# Editing a minibinder against a DUF4279 domain-containing protein

The binder covered a surface near the C-terminal end of its target, a DUF4279 domain-containing protein from Paenibacillaceae. This surface comprised an exposed strand edge, a neighbouring helix and the loops around them. All structures and outcomes here were computed, and none was confirmed by experiment.

Target sequence: MIIEEIRRAVLDEIAVPRFELTKQYLSVNTLVVKEGLPQIEQIDICEREQTAEVYFPIVGEDYYFVIYLDLAPKVSVRFMGMEAGSRVYFSASSSVIDLEELIQDLDRQPTETWQKGTRIPNRRAERFYEDSGFTYEINGSNSGTADQKIAQLIDMLDGLSLDRVLNSQDIHREIQVVYYGYKDQMWGIHLEPDTLMKLAKLNAHIDIDLYASGPDLPE

Starting binder, 92 residues: SRRSRRRLGSKRSIDLLVDNVPISITIGPPSKDGSPPVVVYNGENPPKDVAELETVDDDGTETYSLEVELKDPDGKTYKLTIRISVRVVDEE

Predicted starting complex, target first:
Amino acid sequence: MIIEEIRRAVLDEIAVPRFELTKQYLSVNTLVVKEGLPQIEQIDICEREQTAEVYFPIVGEDYYFVIYLDLAPKVSVRFMGMEAGSRVYFSASSSVIDLEELIQDLDRQPTETWQKGTRIPNRRAERFYEDSGFTYEINGSNSGTADQKIAQLIDMLDGLSLDRVLNSQDIHREIQVVYYGYKDQMWGIHLEPDTLMKLAKLNAHIDIDLYASGPDLPE
Amino acid sequence: SRRSRRRLGSKRSIDLLVDNVPISITIGPPSKDGSPPVVVYNGENPPKDVAELETVDDDGTETYSLEVELKDPDGKTYKLTIRISVRVVDEE
Repeated sequence: MIIEEIRRAVLDEIAVPRFELTKQYLSVNTLVVKEGLPQIEQIDICEREQTAEVYFPIVGEDYYFVIYLDLAPKVSVRFMGMEAGSRVYFSASSSVIDLEELIQDLDRQPTETWQKGTRIPNRRAERFYEDSGFTYEINGSNSGTADQKIAQLIDMLDGLSLDRVLNSQDIHREIQVVYYGYKDQMWGIHLEPDTLMKLAKLNAHIDIDLYASGPDLPE
Repeated sequence: SRRSRRRLGSKRSIDLLVDNVPISITIGPPSKDGSPPVVVYNGENPPKDVAELETVDDDGTETYSLEVELKDPDGKTYKLTIRISVRVVDEE
């Protein structure tokens, strides 16, 4: 089974590194352990390219140690690095349109909603929403690339009837990207030309909230 | 693919194009001193658009913004606003 071969290959590299880079990363990062082994949070397989990426959470960090594999002609470790944690969602909000009107003709149930004047949950101080709004978030995992999450979100939104929301001057529209990166290796966010045009046609702002953290890599 | 890129040593930036050429956005790598990444235009038709420092919050968070105009094949113009808020967090 390909998943078992992938697991074997990455755990073998961690246990007995063949790559100096693995040693360097693990010298300053402690991987989260589950049941006596480095925890694998996510395995991404690209069938078209015959590649895989395996995400290992790091104690105390919001970014990941990642091992990249080739799957053909056989499973082998190709490279390793750090990948950002991320969160990506679409939001639409209004200070003048109430929630019921905002969501009345949506053909997909929003991920979250809030109503102007209601209390914001889980805050130290009592705070109240100054607008009403909703979000769509297709991938709520912290692992996985922002690029892929943006593309997935855009594809989902393209299939929805959002014309009223997208064309209203009273509705603020935003694609929010939160990016938790390792300061010494951030791959960034690369938006393909087709994705950029789709983003522009949403008539929405793109807000990227980027955090750069982590220890210096030796050498 | 992006996942096959070599270890950090090349600058990444948000690349912006005009004149109906598709663009890409790449956030540049942080400097060795932890300074925020620089937005660099990398496209078929320079000139470079560089995100401008818009604000610095009380906690040192720097916000950059950039607006870009895009054209579809029919010549219709769209605006894309990109804001990047950067915080460098020191670790012990």

In the starting model, the binder's sixth strand paired with the target strand from I206 to A212. Binder I23 and Y78 lay against the target helix, and the N-terminal loop reached target W187. Every edit below was made in the binder, and each mutant was built on and compared with the running best.

## Mutant 1: P22A and I84K

This pair was predicted to be very harmful. Binder P22 had made no steady target contact, whereas I84 had packed against target I208. The mutant could not be placed on the target with confidence, so its contacts were unknown. A charged lysine facing a hydrophobic strand residue was a plausible cause, although losing the proline's rigidity may also have mattered. The starting design remained the running best.

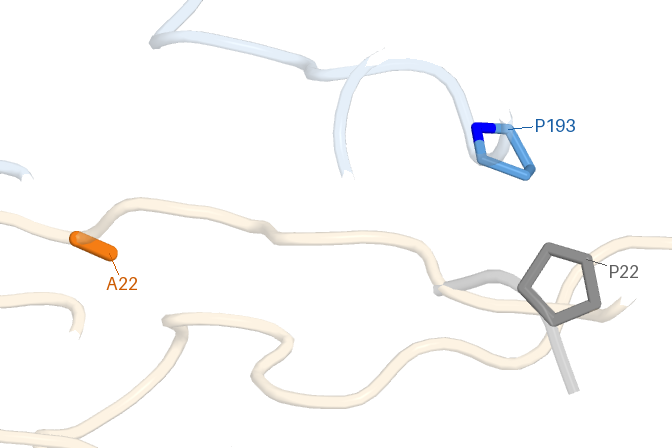
P22A near target P193, with the mutant laid onto the earlier pose, the old side chain in gray, the new one in orange and the target in blue. In every panel, a dashed line is a polar contact in that particular model; a bond that most other predictions lack is treated as absent in the text.

## Mutant 2: D72G and Y78W

Together, these edits were predicted to be strongly harmful. On the target helix, binder D72 had rested against M197, and binder Y78 against M197, A200 and K201. No reliable pose emerged after the changes. Glycine may have loosened the fifth strand, or tryptophan may have been too bulky beside the helix. Neither edit was kept.

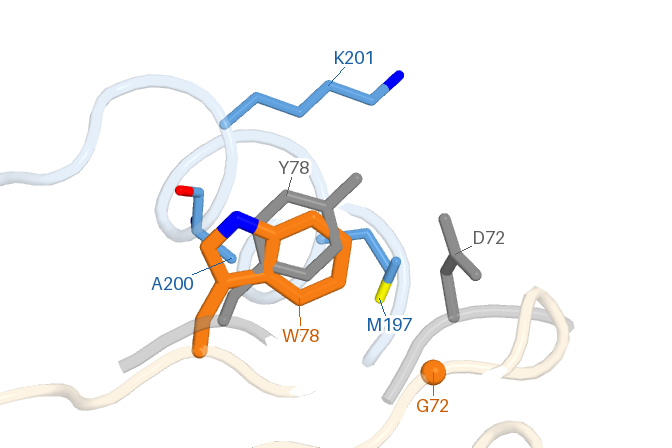
Y78W and D72G beside target M197, A200 and K201.

## Mutant 3: I23G and I25L

These first-strand edits were predicted to be helpful. Binder I23 had packed on target L196, while I25 had lacked a steady contact. Afterwards, G23 only grazed the helix, and L25 took over the packing on L196 and formed a backbone hydrogen bond with target L191.

Binder I27 also gained a backbone bond, to target I189, and binder V21 and P30 met target P193 and L210, respectively. Binder R12 lost its packing on target W187. The first strand seemed to have settled into a second stretch of backbone pairing, though neither edit could be credited alone. This mutant became the running best.

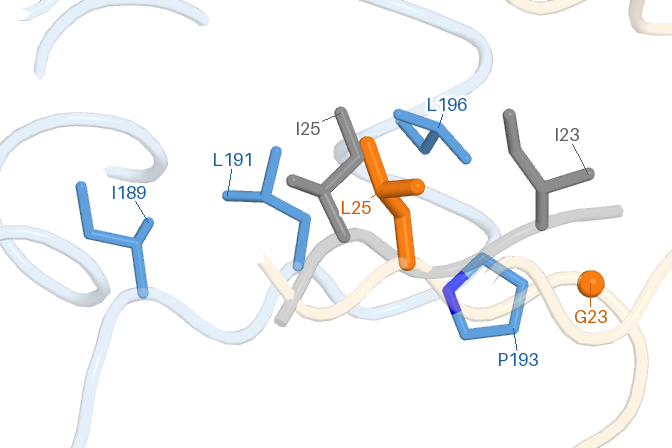
I25L and I23G with target I189, L191, P193 and L196.

## Mutant 4: V21D and P29F

The combination was predicted to be helpful. In a binder loop, P29 had packed only on target M186. F29 reached into a largely hydrophobic pocket lined by target Y179, M186, G188, I189, I208 and L210. Binder D21 still packed on target P193, as valine had, but brought a negative charge close to target E192.

Target L210 traded its contact with binder P30 for one with V86, and binder L80 left target A200. Filling the pocket was the likelier source of the gain, perhaps outweighing some repulsion at D21. Both edits were carried forward.

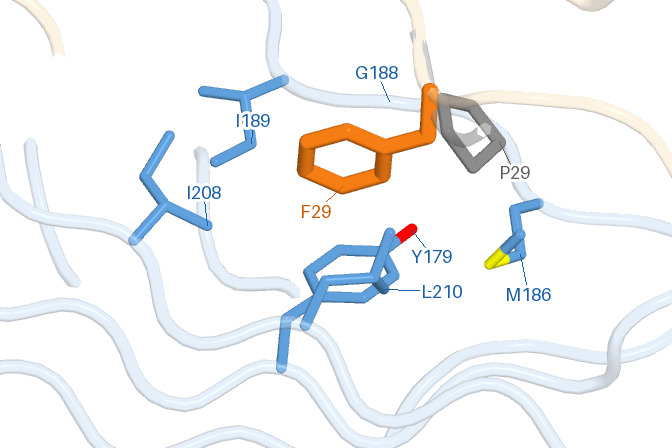
P29F among target Y179, M186, G188, I189, I208 and L210.

## Mutant 5: L25M and R83N

The two edits were predicted to be harmless, with no clear gain. Binder M25 preserved the backbone bond to target L191 and the packing on L196, adding side-chain contact with L191 and a hydrogen bond to H190. Binder N83 retained the backbone bonds to target I206 and I208 and rested on D207. Binder R5 also met target E83.

Methionine apparently served as well as leucine, and the pairing at position 83 did not need arginine. The running best was unchanged.

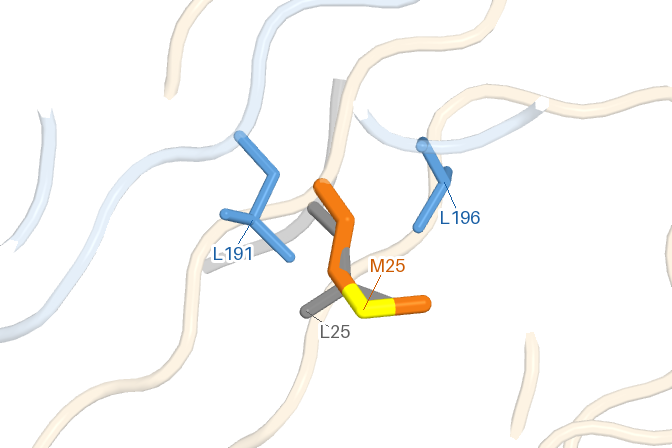
L25M beside target L191 and L196.

## Mutant 6: R2Q and F29M

Here the edits were predicted to be harmless. Binder position 2 had no steady contact before or after. M29 touched the same pocket residues as F29, and binder P30 regained target L210. This suggested that the pocket accepted a large nonpolar side chain with or without an aromatic ring. The running best kept R2 and F29.

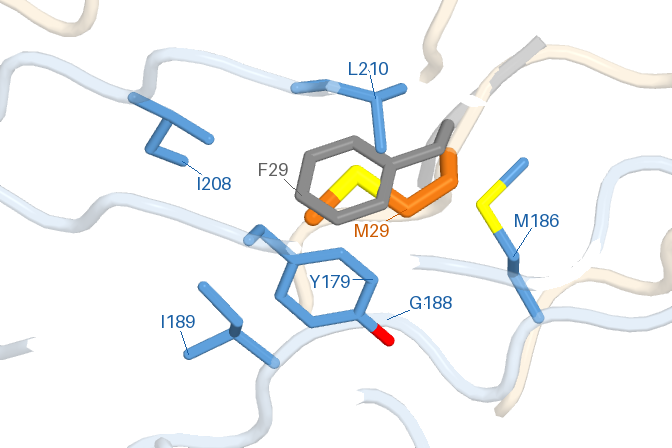
F29M among target Y179, M186, G188, I189, I208 and L210.

## Mutant 7: R6L, P30I, I82E and V88I

This set was predicted to be severely harmful. Binder I82 had packed on target I206, and E82 made no steady contact. Binder positions 6 and 30 lost their faint contacts, while position 88 brushed target L210 instead of A212.

The pose shifted, separating binder S24, Y78 and L80 from target P193, K201 and I206, respectively. Putting a carboxylate into the hydrophobic strand interface was the leading suspect, but the other edits could not be ruled out. The set was discarded.

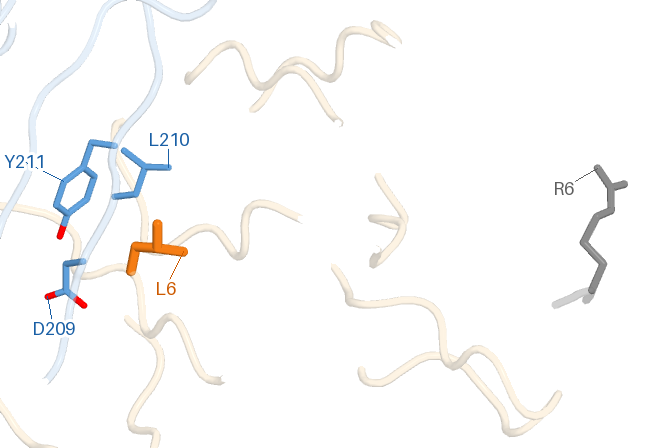
R6L with target D209, L210 and Y211, the old binder laid onto the new pose.

## Mutant 8: R7M, F29Y, Y78H and E91Y

These edits were predicted to be harmful. Binder Y29 packed only on target M186 and L210, giving up much of the pocket. H78 kept target A200 but lost K201. M7, like R7, made only glancing contact, and Y91 escaped the like-charge approach to target E61 and lay on G214 and P215. Binder S24 and V86 also lost their packing.

The tyrosine hydroxyl may have suited the nonpolar pocket poorly, and histidine may have covered too little of the helix. The running best stood.

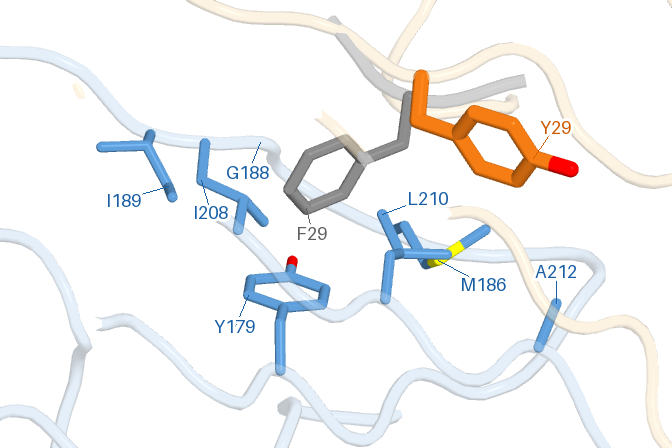
F29Y with target Y179, M186, G188, I189, I208, L210 and A212.

## Mutant 9: S13L and V88F

The pair was predicted to be harmless. Binder L13 still packed on target W187 but lacked serine's hydrogen bond to its backbone. F88 packed on target K183 and A212, where valine had only skimmed A212, and the pose shifted. Added packing may have offset the lost bond, or neither mattered much. The edits were not adopted.

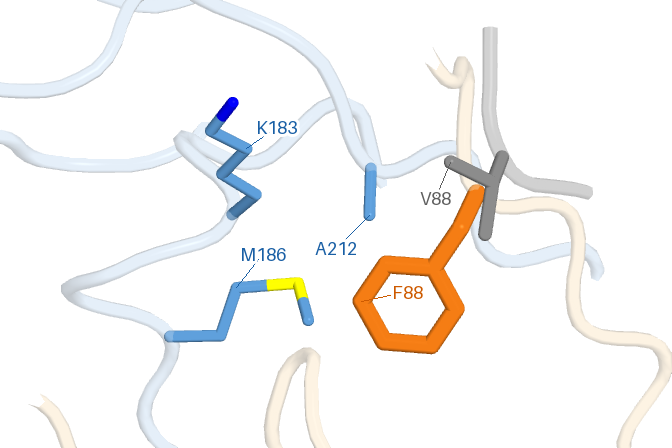
V88F near target K183, M186 and A212.

## Mutant 10: S4R, G28F, D49H and T81P

As a group, these were predicted to be helpful. Binder S4 had made no steady contact, whereas R4 formed a salt bridge with target D147 and lay against H190. P81 kept threonine's packing on target H205 and its backbone bond with I206, which proline can accept through its carbonyl. Binder positions 28 and 49 remained without steady contacts, and binder R83 gained a salt bridge to target D207.

The new charge pairs could have helped, as could a stiffer backbone, but no edit was isolated. All four entered the running best.

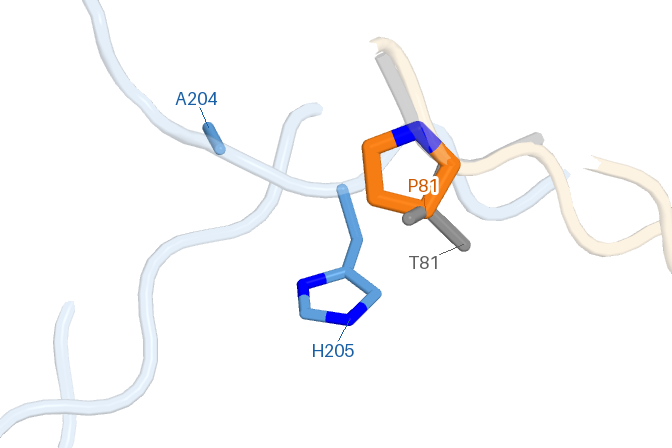
T81P beside target A204 and H205.

## Mutant 11: T55G and V89I

These changes were predicted to be harmless. Binder position 55 had no steady target contact in either form. I89 held the backbone bond with target A212 while its packing moved from S213 to Y211. The salt bridge from binder R83 to target D207 disappeared at no evident cost. The running best was retained.

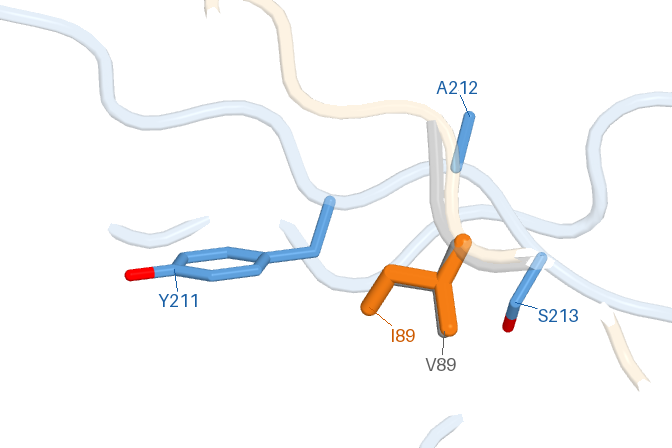
V89I with target Y211, A212 and S213.

## Mutant 12: L66T and K71T

Both threonines together were predicted to be harmless. In the fifth strand, binder L66 had no steady target contact and K71 only brushed target M197. Neither replacement engaged the target, so the interface had little to lose or gain. They were not carried forward.

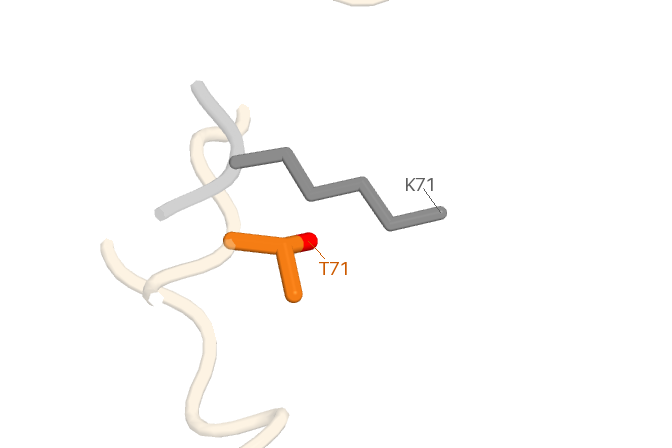
K71T, with no target residue close enough to be drawn.

## Mutant 13: V40H and V89I

This mutant was predicted to be harmless. Binder position 40 stayed out of steady contact, and I89 reproduced valine's backbone bond with target A212 and packing on S213. Binder R4 lost target D147 and H190, and binder E91 lost target G214, suggesting that these peripheral contacts were dispensable. The running best did not change.

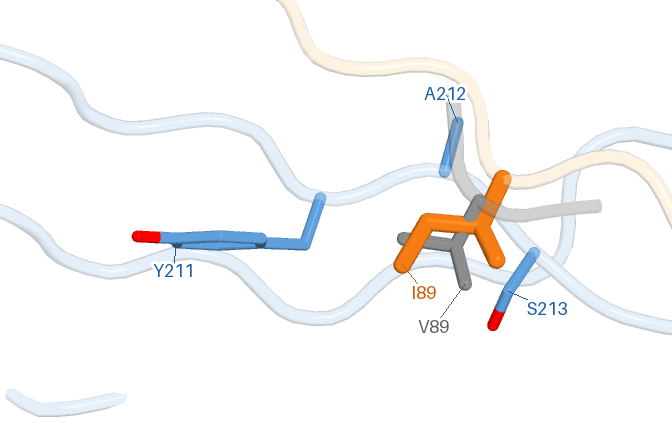
V89I next to target Y211, A212 and S213.

## Mutant 14: R6Y and V89I

Once combined, these edits were predicted to be harmless. Binder Y6 gave up arginine's faint contact with target F79 and W187, and I89 again behaved like valine. Binder R3 gained a salt bridge to target E83 as R4 lost its bridge to D147. The N-terminal loop seemed able to trade one charge pair for another. Neither edit was retained.

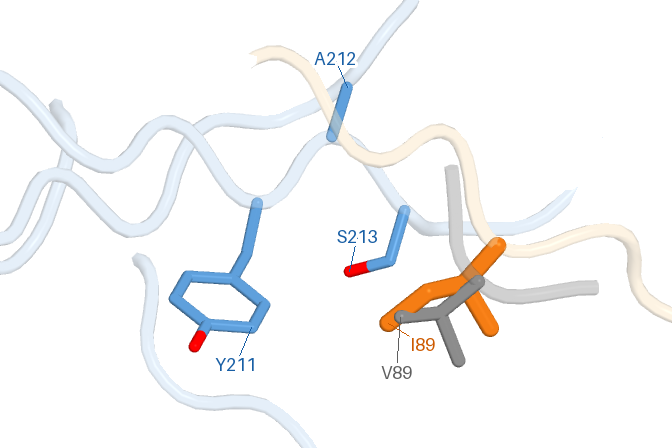
V89I alongside target Y211, A212 and S213.

## Mutant 15: R6D and E91F

Edits near both ends of the binder were predicted to be harmless. D6 formed a salt bridge with target R78, replacing arginine's glancing contacts, and F91 packed on target G214 as glutamate had. Binder R4 left target H190, and binder R83 lost its bridge to target D207. The exchange brought no net gain, and the running best stayed.

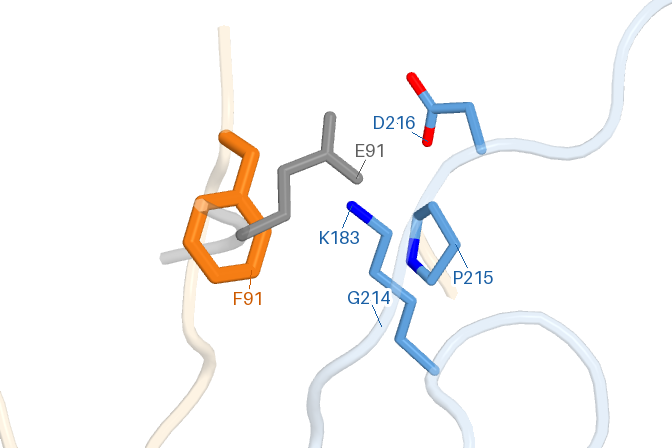
E91F near target K183, G214, P215 and D216.

## Mutant 16: S10A and R87I

This pair was predicted to be harmless. Binder position 10 had no steady contact either way. I87 kept the packing on target Y211 and the backbone bond with L210, but lost the bond with A212. Binder R4 lost target D147 and H190, and binder R83 its bridge to target D207. The contacts did not explain why these losses cost so little. The edits were left out.

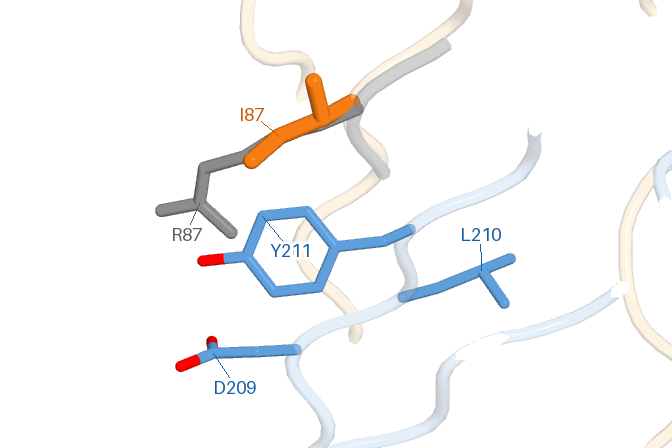
R87I with target D209, L210 and Y211.

## The best design

Mutant 10 was the best overall, with a confidently modelled interface predicted to be far better than the starting one. It carried S4R, V21D, I23G, I25L, G28F, P29F, D49H and T81P.

Final binder: SRRRRRRLGSKRSIDLLVDNDPGSLTIFFPSKDGSPPVVVYNGENPPKHVAELETVDDDGTETYSLEVELKDPDGKTYKLPIRISVRVVDEE

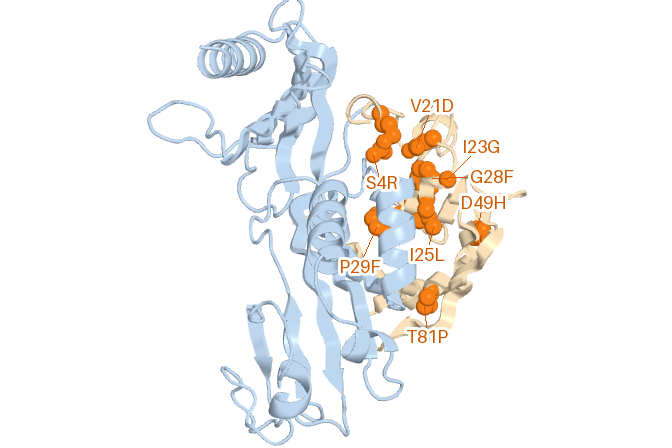
The whole final complex, with the target in pale blue, the binder in pale orange and side chains that differ from the start as orange spheres.

## What this target wants from a binder

The predictions favored backbone pairing along two stretches: binder positions 81 to 89 with target I206 to A212, and binder positions 25 and 27 with target L191 and I189. The tested side-chain swaps at binder positions 83, 87 and 89 were tolerated.

Between these stretches, the models favored hydrophobic packing. Binder position 29 suited phenylalanine or methionine in the pocket by target Y179, M186 and L210. Position 25, paired with G23, suited leucine or methionine against target L196. Binder I82 and I84 covered target I206 and I208, while Y78 and L80 covered the helix.

The predictions argued against charges at binder positions 82 and 84, tyrosine at 29, and tryptophan or histidine at 78, although each was tried only alongside other edits. Peripheral salt bridges came and went with little predicted effect, so the models favored securing the paired strands and their nonpolar packing first.